# A nanobody against a Chlorobiaceae HPt domain-containing protein

A methionine on a loop between helices is the landmark of this site. It belongs to the target, an HPt domain-containing protein from Chlorobiaceae, and the starting nanobody gathers both CDR and framework side chains around it.

Target sequence: MKHWLKKDRTGEQESHHSESSGHSLQVFNYNDFLDRVMGDKELAMSILEEFTELIGQHAEKLRQAVESGDHETVRQIGHMIKGESGNISAPALYESAYAMEKSGKTQDRAEQQALLPTLLENIETLKKVIRETVQKRSR

Starting binder: QLQLVESGGGLVQAGGSMRLSCAASGFTNATIVGWHRQAPGKQRELVAKIKDDKTHYDDSVKGRFTISRDNTKNTVYLQMNSLKVEDTAVYYCAAVGTEPLNVNQYWGQGTQVTVSS

Folding the sequences together gives this model.
């Protein structure tokens, strides 16, 4: 699960940023996520709905942990968001969460504060894209 | 966590039949089990999948291949009939585990199927 392009063979990638390198990471790769569940749209939609509820809760806990200087909670929540974003093929959030997890490990509050705005914006953008995807598919 | 072991591959004449087995080991909560194949120089493709009692097949194998599951043995089978040379590939068993908050794909090591004319 560490490779964002698990089916990164020729020609069939969809990307919001149309780049395969580290310049600009994709927000959400729906086709990759659908492939991860072997094309099962009902299961995919159910997972996406659950994700949007959970990620909002984690974002609020992360904000509070950064504000209070709770480095271990920052590490733990960064790790959880990294795993959750990987599960649904969301590389932009995955990388932001990975950086936040590392800043918690190194107890670097200045880095945590520097990373937080981008990570929260990535979460809000991803939630919007997911909700639009779910509404479209659920009729 | 979930480990998959394929068996049953080998050499078979065109028009023949072969059954592949995919045995799960360890603690299993696989929601979907499927067979993929990859021919030389081609992309890996889903051949068949099973979720509960529902099955799905790629058009190239419909009517010739049957996926089934024996829950008492934690084993999924792919029965392949009327085999063609173009069915030659490495066949992989895959499963999707959906324990709460964790969607993981699990893959076996693959088994070679060679169909000779």
């Amino acid at each position: 699960m560490k490779h964002w392009l698990k089916k990164d063979r020729t020609g069939e990638q969809e990307s919001h940023h149309s780049e395969s390198s580290g310049h600009s990471l994709q927000v959400f790769n729906y086709n990759d996520f659908l492939d991860r569940v072997m094309g099962d749209k009902e299961l995919a939609m159910s997972i996406l709905e659950e994700f949007t509820e959970l990620i909002g809760q984690h974002a609020e806990k992360l904000r509070q942990a950064v504000e209070s200087g709770d480095h271990e909670t920052v590490r733990q929540i960064g790790h959880m968001i990294k795993g959750e974003s990987g599960n649904i093929s969301a590389p932009a959030l995955y990388e932001s969460a990975y950086a936040m997890e590392k800043s918690g490990k190194t107890q670097d509050r200045a880095e945590q504060q520097a990373l937080l705005p981008t990570l929260l914006e990535n979460i809000e953008t991803l939630k919007k894209v997911i909700r639009e995807t779910v509404q479209k598919r659920s009729r | 966590q979930l480990q998959l072991v394929e068996s049953g591959g080998g050499l078979v004449q065109a028009g023949g039949s072969m059954r592949l087995s995919c045995a799960a080991s360890g603690f299993t909560n696989a929601t979907i089990v499927g067979w993929h194949r990859q021919a030389p120089g081609k992309q890996r493709e889903l051949v068949a999948k099973i979720k509960d009692d529902k099955t799905h097949y790629d058009d190239s194998v419909k009517g010739r291949f049957t996926i089934s599951r024996d829950n008492t043995k934690n084993t999924v089978y792919l029965q392949m009939n009327s085999l063609k040379v173009e069915d030659t590939a490495v066949y992989y068993c895959a499963a999707v585990g959906t324990e709460p908050l964790n969607v993981n794909q699990y893959w076996g090591q693959g088994t070679q199927v060679t169909v000779s004319s």

All structures and binding effects here are computed predictions, not laboratory measurements. Numbering is sequential along each chain and follows no antibody scheme.

The methionine, target M38, meets binder I32, H36, L46, K49 and V96. Nearby, binder K51 pairs with target D40, while CDR3 lies against the target's helices. Each variant is compared with the baseline, the best design so far. All substitutions are in the binder.

## K to R at position 51, V to I at position 103

As for these substitutions, the binder ends up with better predicted binding. In CDR2, R51 keeps the salt bridge to target D40 and also reaches E42 and L43. In CDR3, I103 loses a backbone hydrogen bond to target R36 but adds packing against F33 and V37.

Binder K49 trades its hydrogen bond to the target's M38 backbone for a salt bridge with D40, and binder K54 pairs with target E42. Both charge pairing and fuller hydrophobic contact may contribute. This variant becomes the baseline.

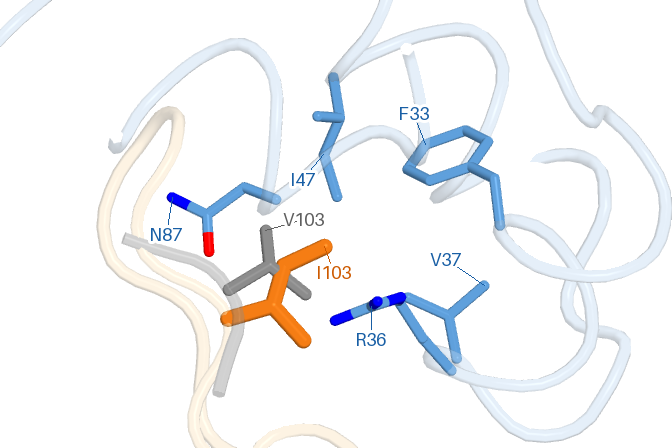
V to I at position 103, old side chain gray and new orange, with target F33, R36, V37, I47 and N87 in blue. The close-ups each come from a single predicted structure, whose polar contacts are dashed; the discussion ignores those that don't recur across predictions.

## A to F at position 94, P to L at position 100, I to F at position 103

Against the target, this combination makes for a far worse predicted binder, with no reliable pose. In the baseline, A94 grazes target M38, P100 rests on E50, and I103 fits among F33, V37 and I47. Aromatic rings may overcrowd the interface, though no substitution is isolated.

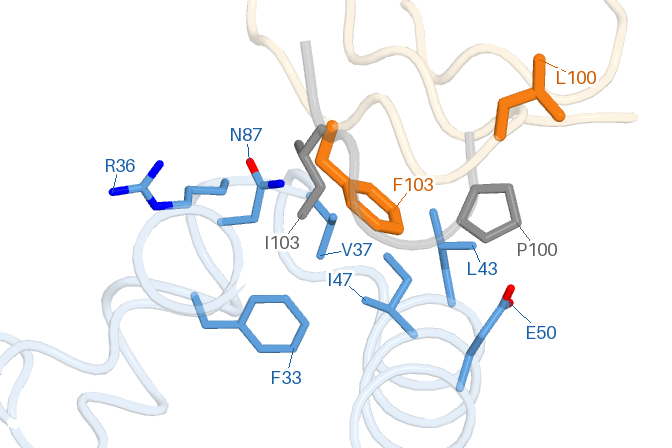
I to F at position 103 and P to L at position 100, overlaid on the baseline pose near target F33, I47 and E50.

## I to N at position 32, L to S at position 101, I to E at position 103

For this variant, the interface is predicted to bind far worse, and its geometry is uncertain. The old side chains all cover hydrophobic target residues: I32 meets M38, L101 meets F51 and L54, and I103 meets F33. Polar replacements probably give up that packing and are costly to bury.

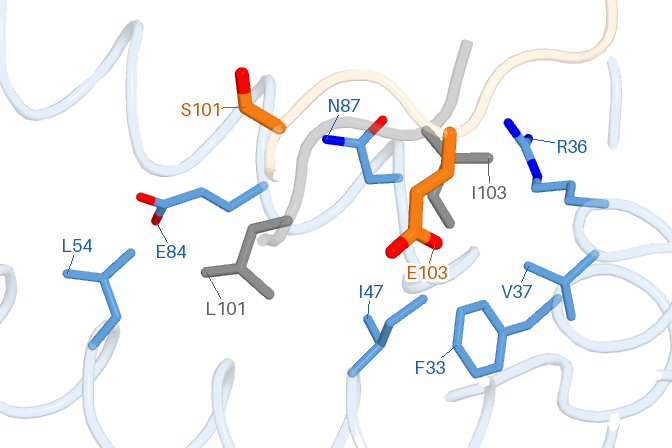
L to S at position 101 and I to E at position 103, overlaid on the baseline pose near target F33, I47 and L54.

## V to S at position 33, K to R at position 54

With these substitutions, the modelled binder ends up binding about as well as before. Position 33 only brushes target M38 either way, and R54 keeps the salt bridge to target E42, suggesting that either positive side chain serves. Although binder K49 regains its hydrogen bond, the baseline stays.

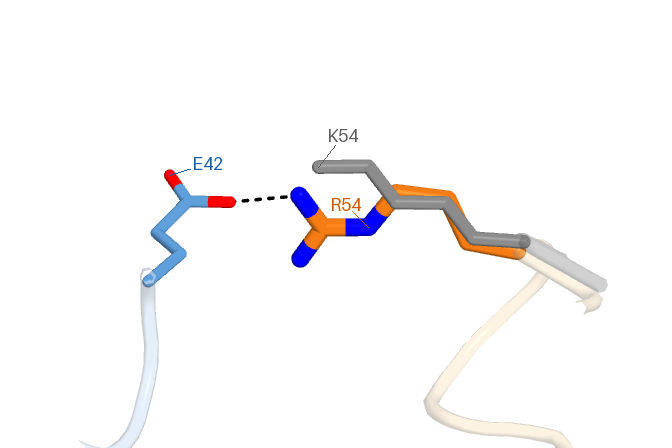
K to R at position 54, beside target E42.

## G to L at position 34, A to N at position 95, I to F at position 103

This set makes for a much worse predicted binder, which cannot be placed with confidence. G34 and A95 lie at the edge of target M38, where larger residues may not fit. F103 again accompanies a large loss, but again with other substitutions.

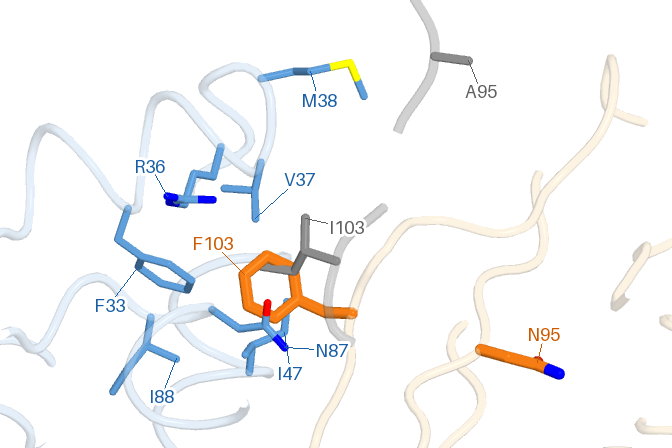
I to F at position 103 and A to N at position 95, with target F33, V37, M38 and I47.

## D to G at position 52, T to V at position 98, P to G at position 100

For this variant, the interface is predicted to bind better. T98 only skims target L43 and I47, whereas V98 packs against I47. Replacing a hydroxyl with a methyl plausibly suits that nonpolar surface at almost the same size.

G100 largely lets go of target E50, and position 52 has no lasting contact before or after. Hydrogen bonds form from binder N102 to target N87 and from binder K49 to the target's M38 backbone, perhaps because the glycines let the loops settle. All three substitutions carry forward.

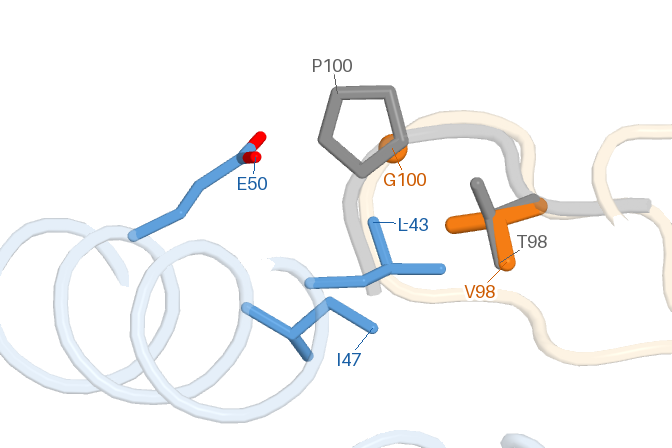
T to V at position 98 and P to G at position 100, with target L43, I47 and E50.

## V to S at position 33, N to K at position 102, Q to E at position 105

As for this combination, predicted binding ends up far worse, with no dependable pose. N102's hydrogen bond to target N87 is at risk, and E105 would put a negative charge near target D35, albeit also near R36. The earlier tolerance of S33 points toward the CDR3 substitutions.

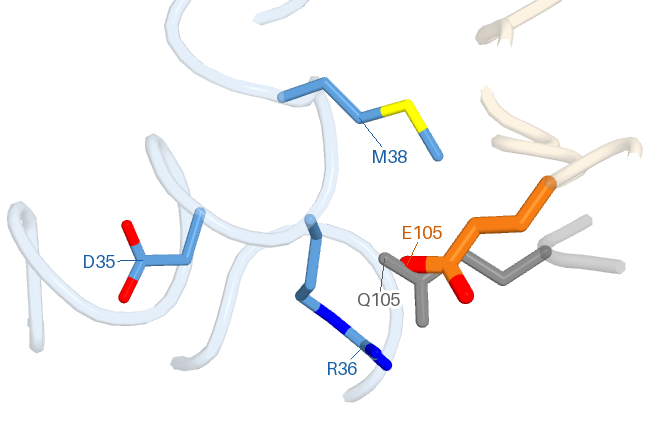
Q to E at position 105, with target D35, R36 and M38.

## I to V at position 103, Q to T at position 105

Against the target, this pair makes for a worse predicted binder. I103 packs against target F33, R36, V37 and I47, which the shorter valine only grazes. Position 105 makes faint contact either way, so the missing carbon at 103 is the likelier cause.

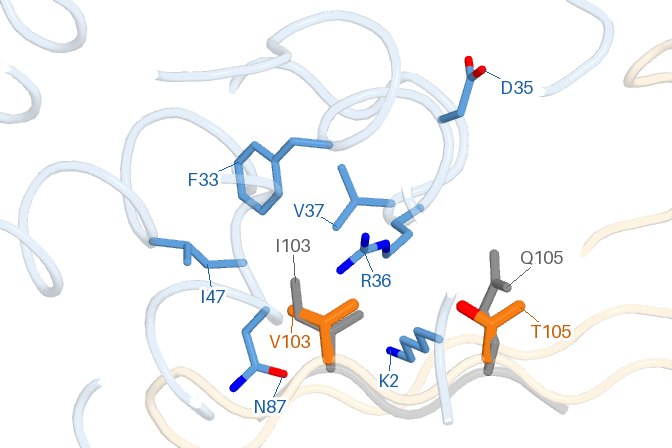
I to V at position 103 and Q to T at position 105, with target F33, R36, V37 and I47.

## V to I at position 96, V to F at position 98

Here the interface is expected to bind far worse. I96 still meets target M38, and F98 spreads from target I47 onto V37 and L43. However, binder I103 loses its packing against target R36, V37 and I47. The ring seems to gain its contacts by displacing a more useful neighbour.

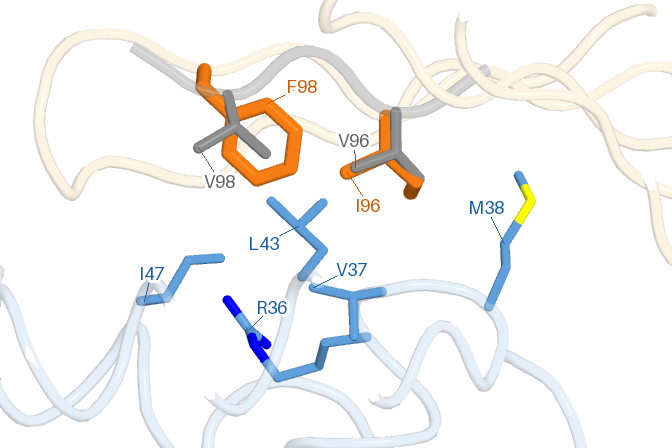
V to F at position 98 and V to I at position 96, with target V37, M38, L43 and I47.

## V to K at position 33, L to R at position 101

With these substitutions, the binder ends up far worse in predicted binding. Position 33 remains marginal. R101 keeps the backbone hydrogen bond to target N87, meets M80 and forms a salt bridge with E84, but abandons leucine's contacts with E50, F51 and L54.

Binder N102 also loses its hydrogen bond, while Q105 gains one to the backbone of target D35. The new polar contacts apparently cannot replace the hydrophobic ones.

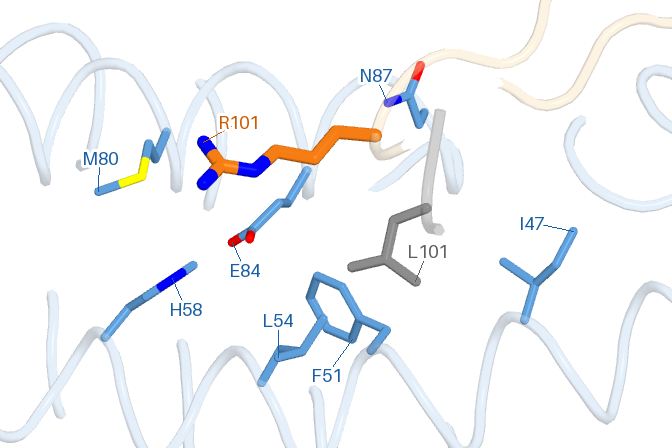
L to R at position 101, with target F51, L54, M80 and E84.

## A to F at position 95, N to D at position 104

Against the target, these substitutions make for a better predicted binder. F95, like alanine, hardly touches target M38. N104 has no steady partner, whereas D104 just reaches target R9, and binder Q105 now rests against target R36. Charge attraction may help, but such light contacts do not fully explain the gain. Both substitutions join the baseline.

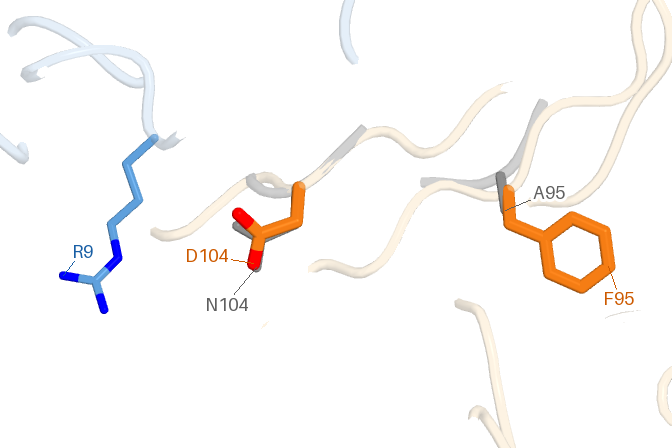
A to F at position 95 and N to D at position 104, with target R9 and the old binder overlaid on the new pose.

## I to N at position 32, A to F at position 94, V to G at position 98

For this variant, the computed interface binds far worse and has no trustworthy arrangement. I32 had covered target V37, M38 and L43, and V98 had covered I47. Asparagine and glycine probably strip away that cover, while F94 may crowd target M38.

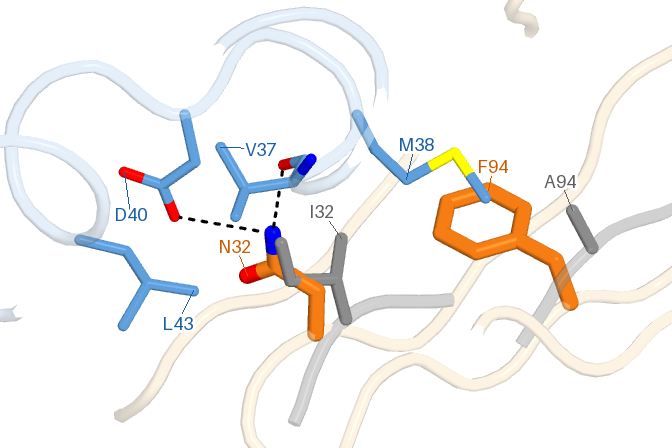
I to N at position 32 and A to F at position 94, with target V37, M38 and L43.

## G to L at position 34, I to Y at position 103, Y to I at position 106

As for this set, predicted binding ends up much worse, and the pose is unresolved. Y106 has no stable target contact to lose. More plausibly, leucine crowds target M38, or tyrosine is too large for isoleucine's place beside target F33 and I47.

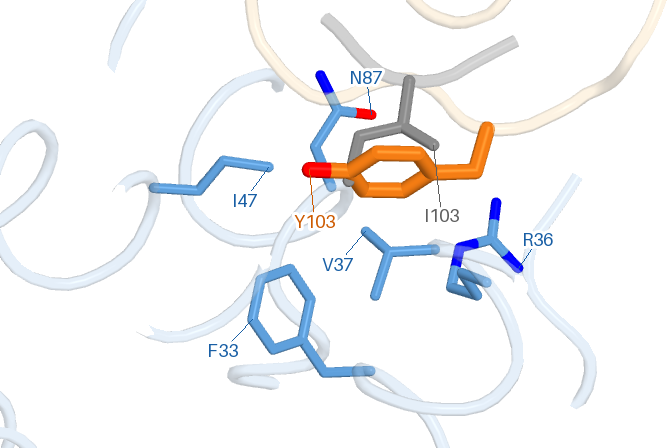
I to Y at position 103, with target F33, V37 and I47.

## I to F at position 32, R to Y at position 51

This pair makes for a far worse predicted binder, lacking a reliable placement. Tyrosine cannot reproduce R51's salt bridges to target D40 and E42, and phenylalanine may be too bulky where I32 meets target V37, M38 and L43.

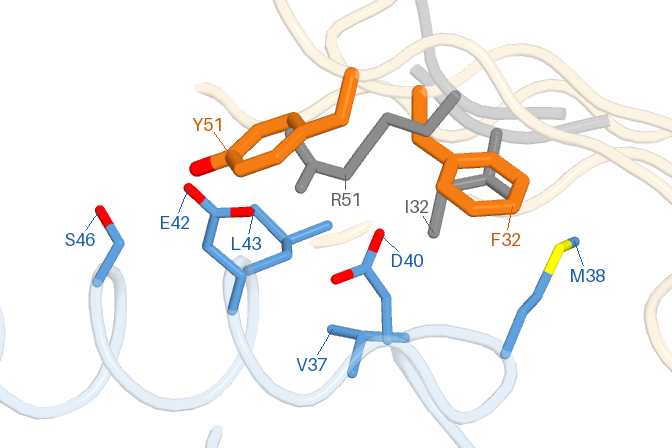
I to F at position 32 and R to Y at position 51, with target M38, D40, E42 and L43.

## V to W at position 33, G to V at position 34

For this variant, the interface is predicted to bind worse. W33 loses valine's faint contact with target M38. V34 packs against that methionine, which glycine only grazed, but binder I32 and H36 lose hold of it. Added contacts, such as binder T31 with target L43, apparently fail to compensate.

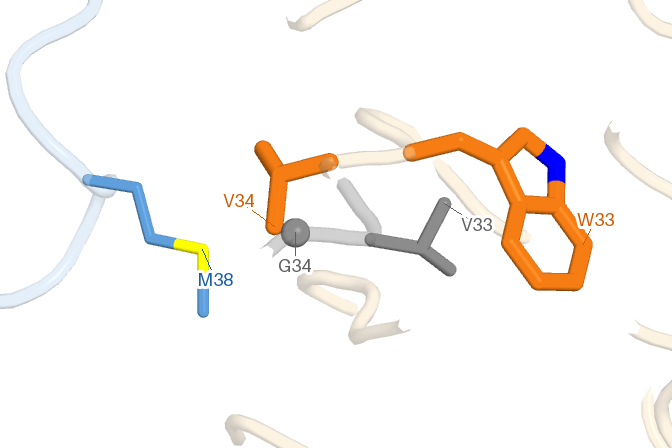
G to V at position 34 and V to W at position 33, with target M38.

## V to G at position 96, Y to T at position 106

With these substitutions, the binder ends up with far worse predicted binding and no convincing pose. Glycine removes a side chain that lies against target M38, a likely cause. Y106 lacks steady target contacts, though it could support the shape of CDR3.

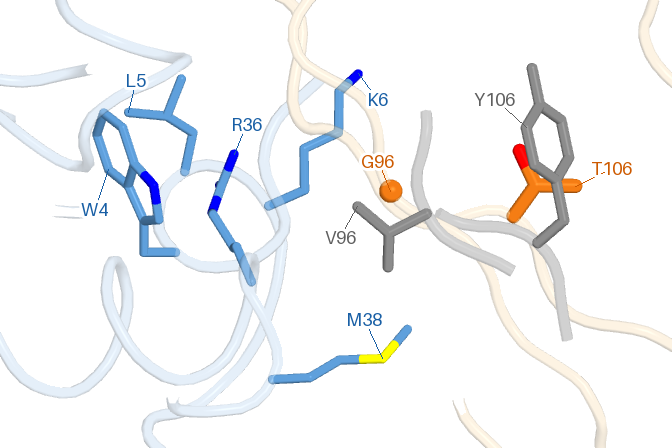
V to G at position 96 and Y to T at position 106, with target W4, L5, R36 and M38.

## The resulting design

The best design is predicted to bind far better than the start, with a confidently modelled interface. It carries the new residues R51, G52, F95, V98, G100, I103 and D104.

Final sequence: QLQLVESGGGLVQAGGSMRLSCAASGFTNATIVGWHRQAPGKQRELVAKIRGDKTHYDDSVKGRFTISRDNTKNTVYLQMNSLKVEDTAVYYCAFVGVEGLNIDQYWGQGTQVTVSS

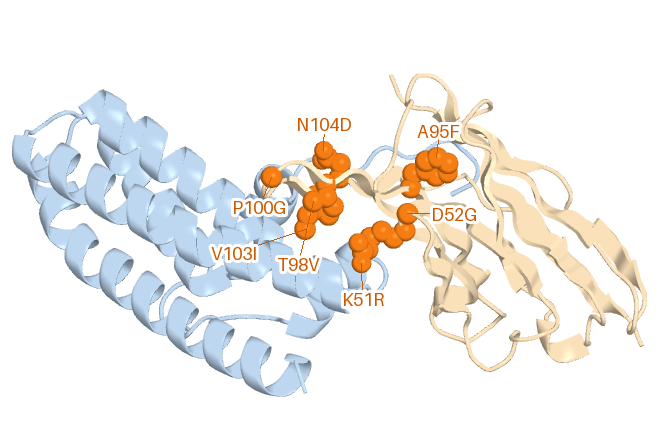
The whole complex, target pale blue and binder pale orange, with substituted side chains as orange spheres.

## What this target wants

The predictions favor a snug enclosure of target M38 by binder I32, H36, L46, K49 and V96, with glycine leaving room at 34. Opposite target D40 and E42, they favor positive side chains at binder positions 49, 51 and 54.

Along the helices, they favor aliphatic CDR3 residues of the proper size: valine at 98 against target I47, leucine at 101 against F51 and L54, and isoleucine at 103 among F33, V37 and I47. The binder's neutral amides N102 and Q105 add hydrogen bonds to target N87 and the R36 backbone.

They disfavor aromatic rings at binder positions 32, 98 and 103, polar or charged residues at 32, 101 and 103, and glycine at 96 or 98. Because the substitutions come in groups, each of these preferences is an inference.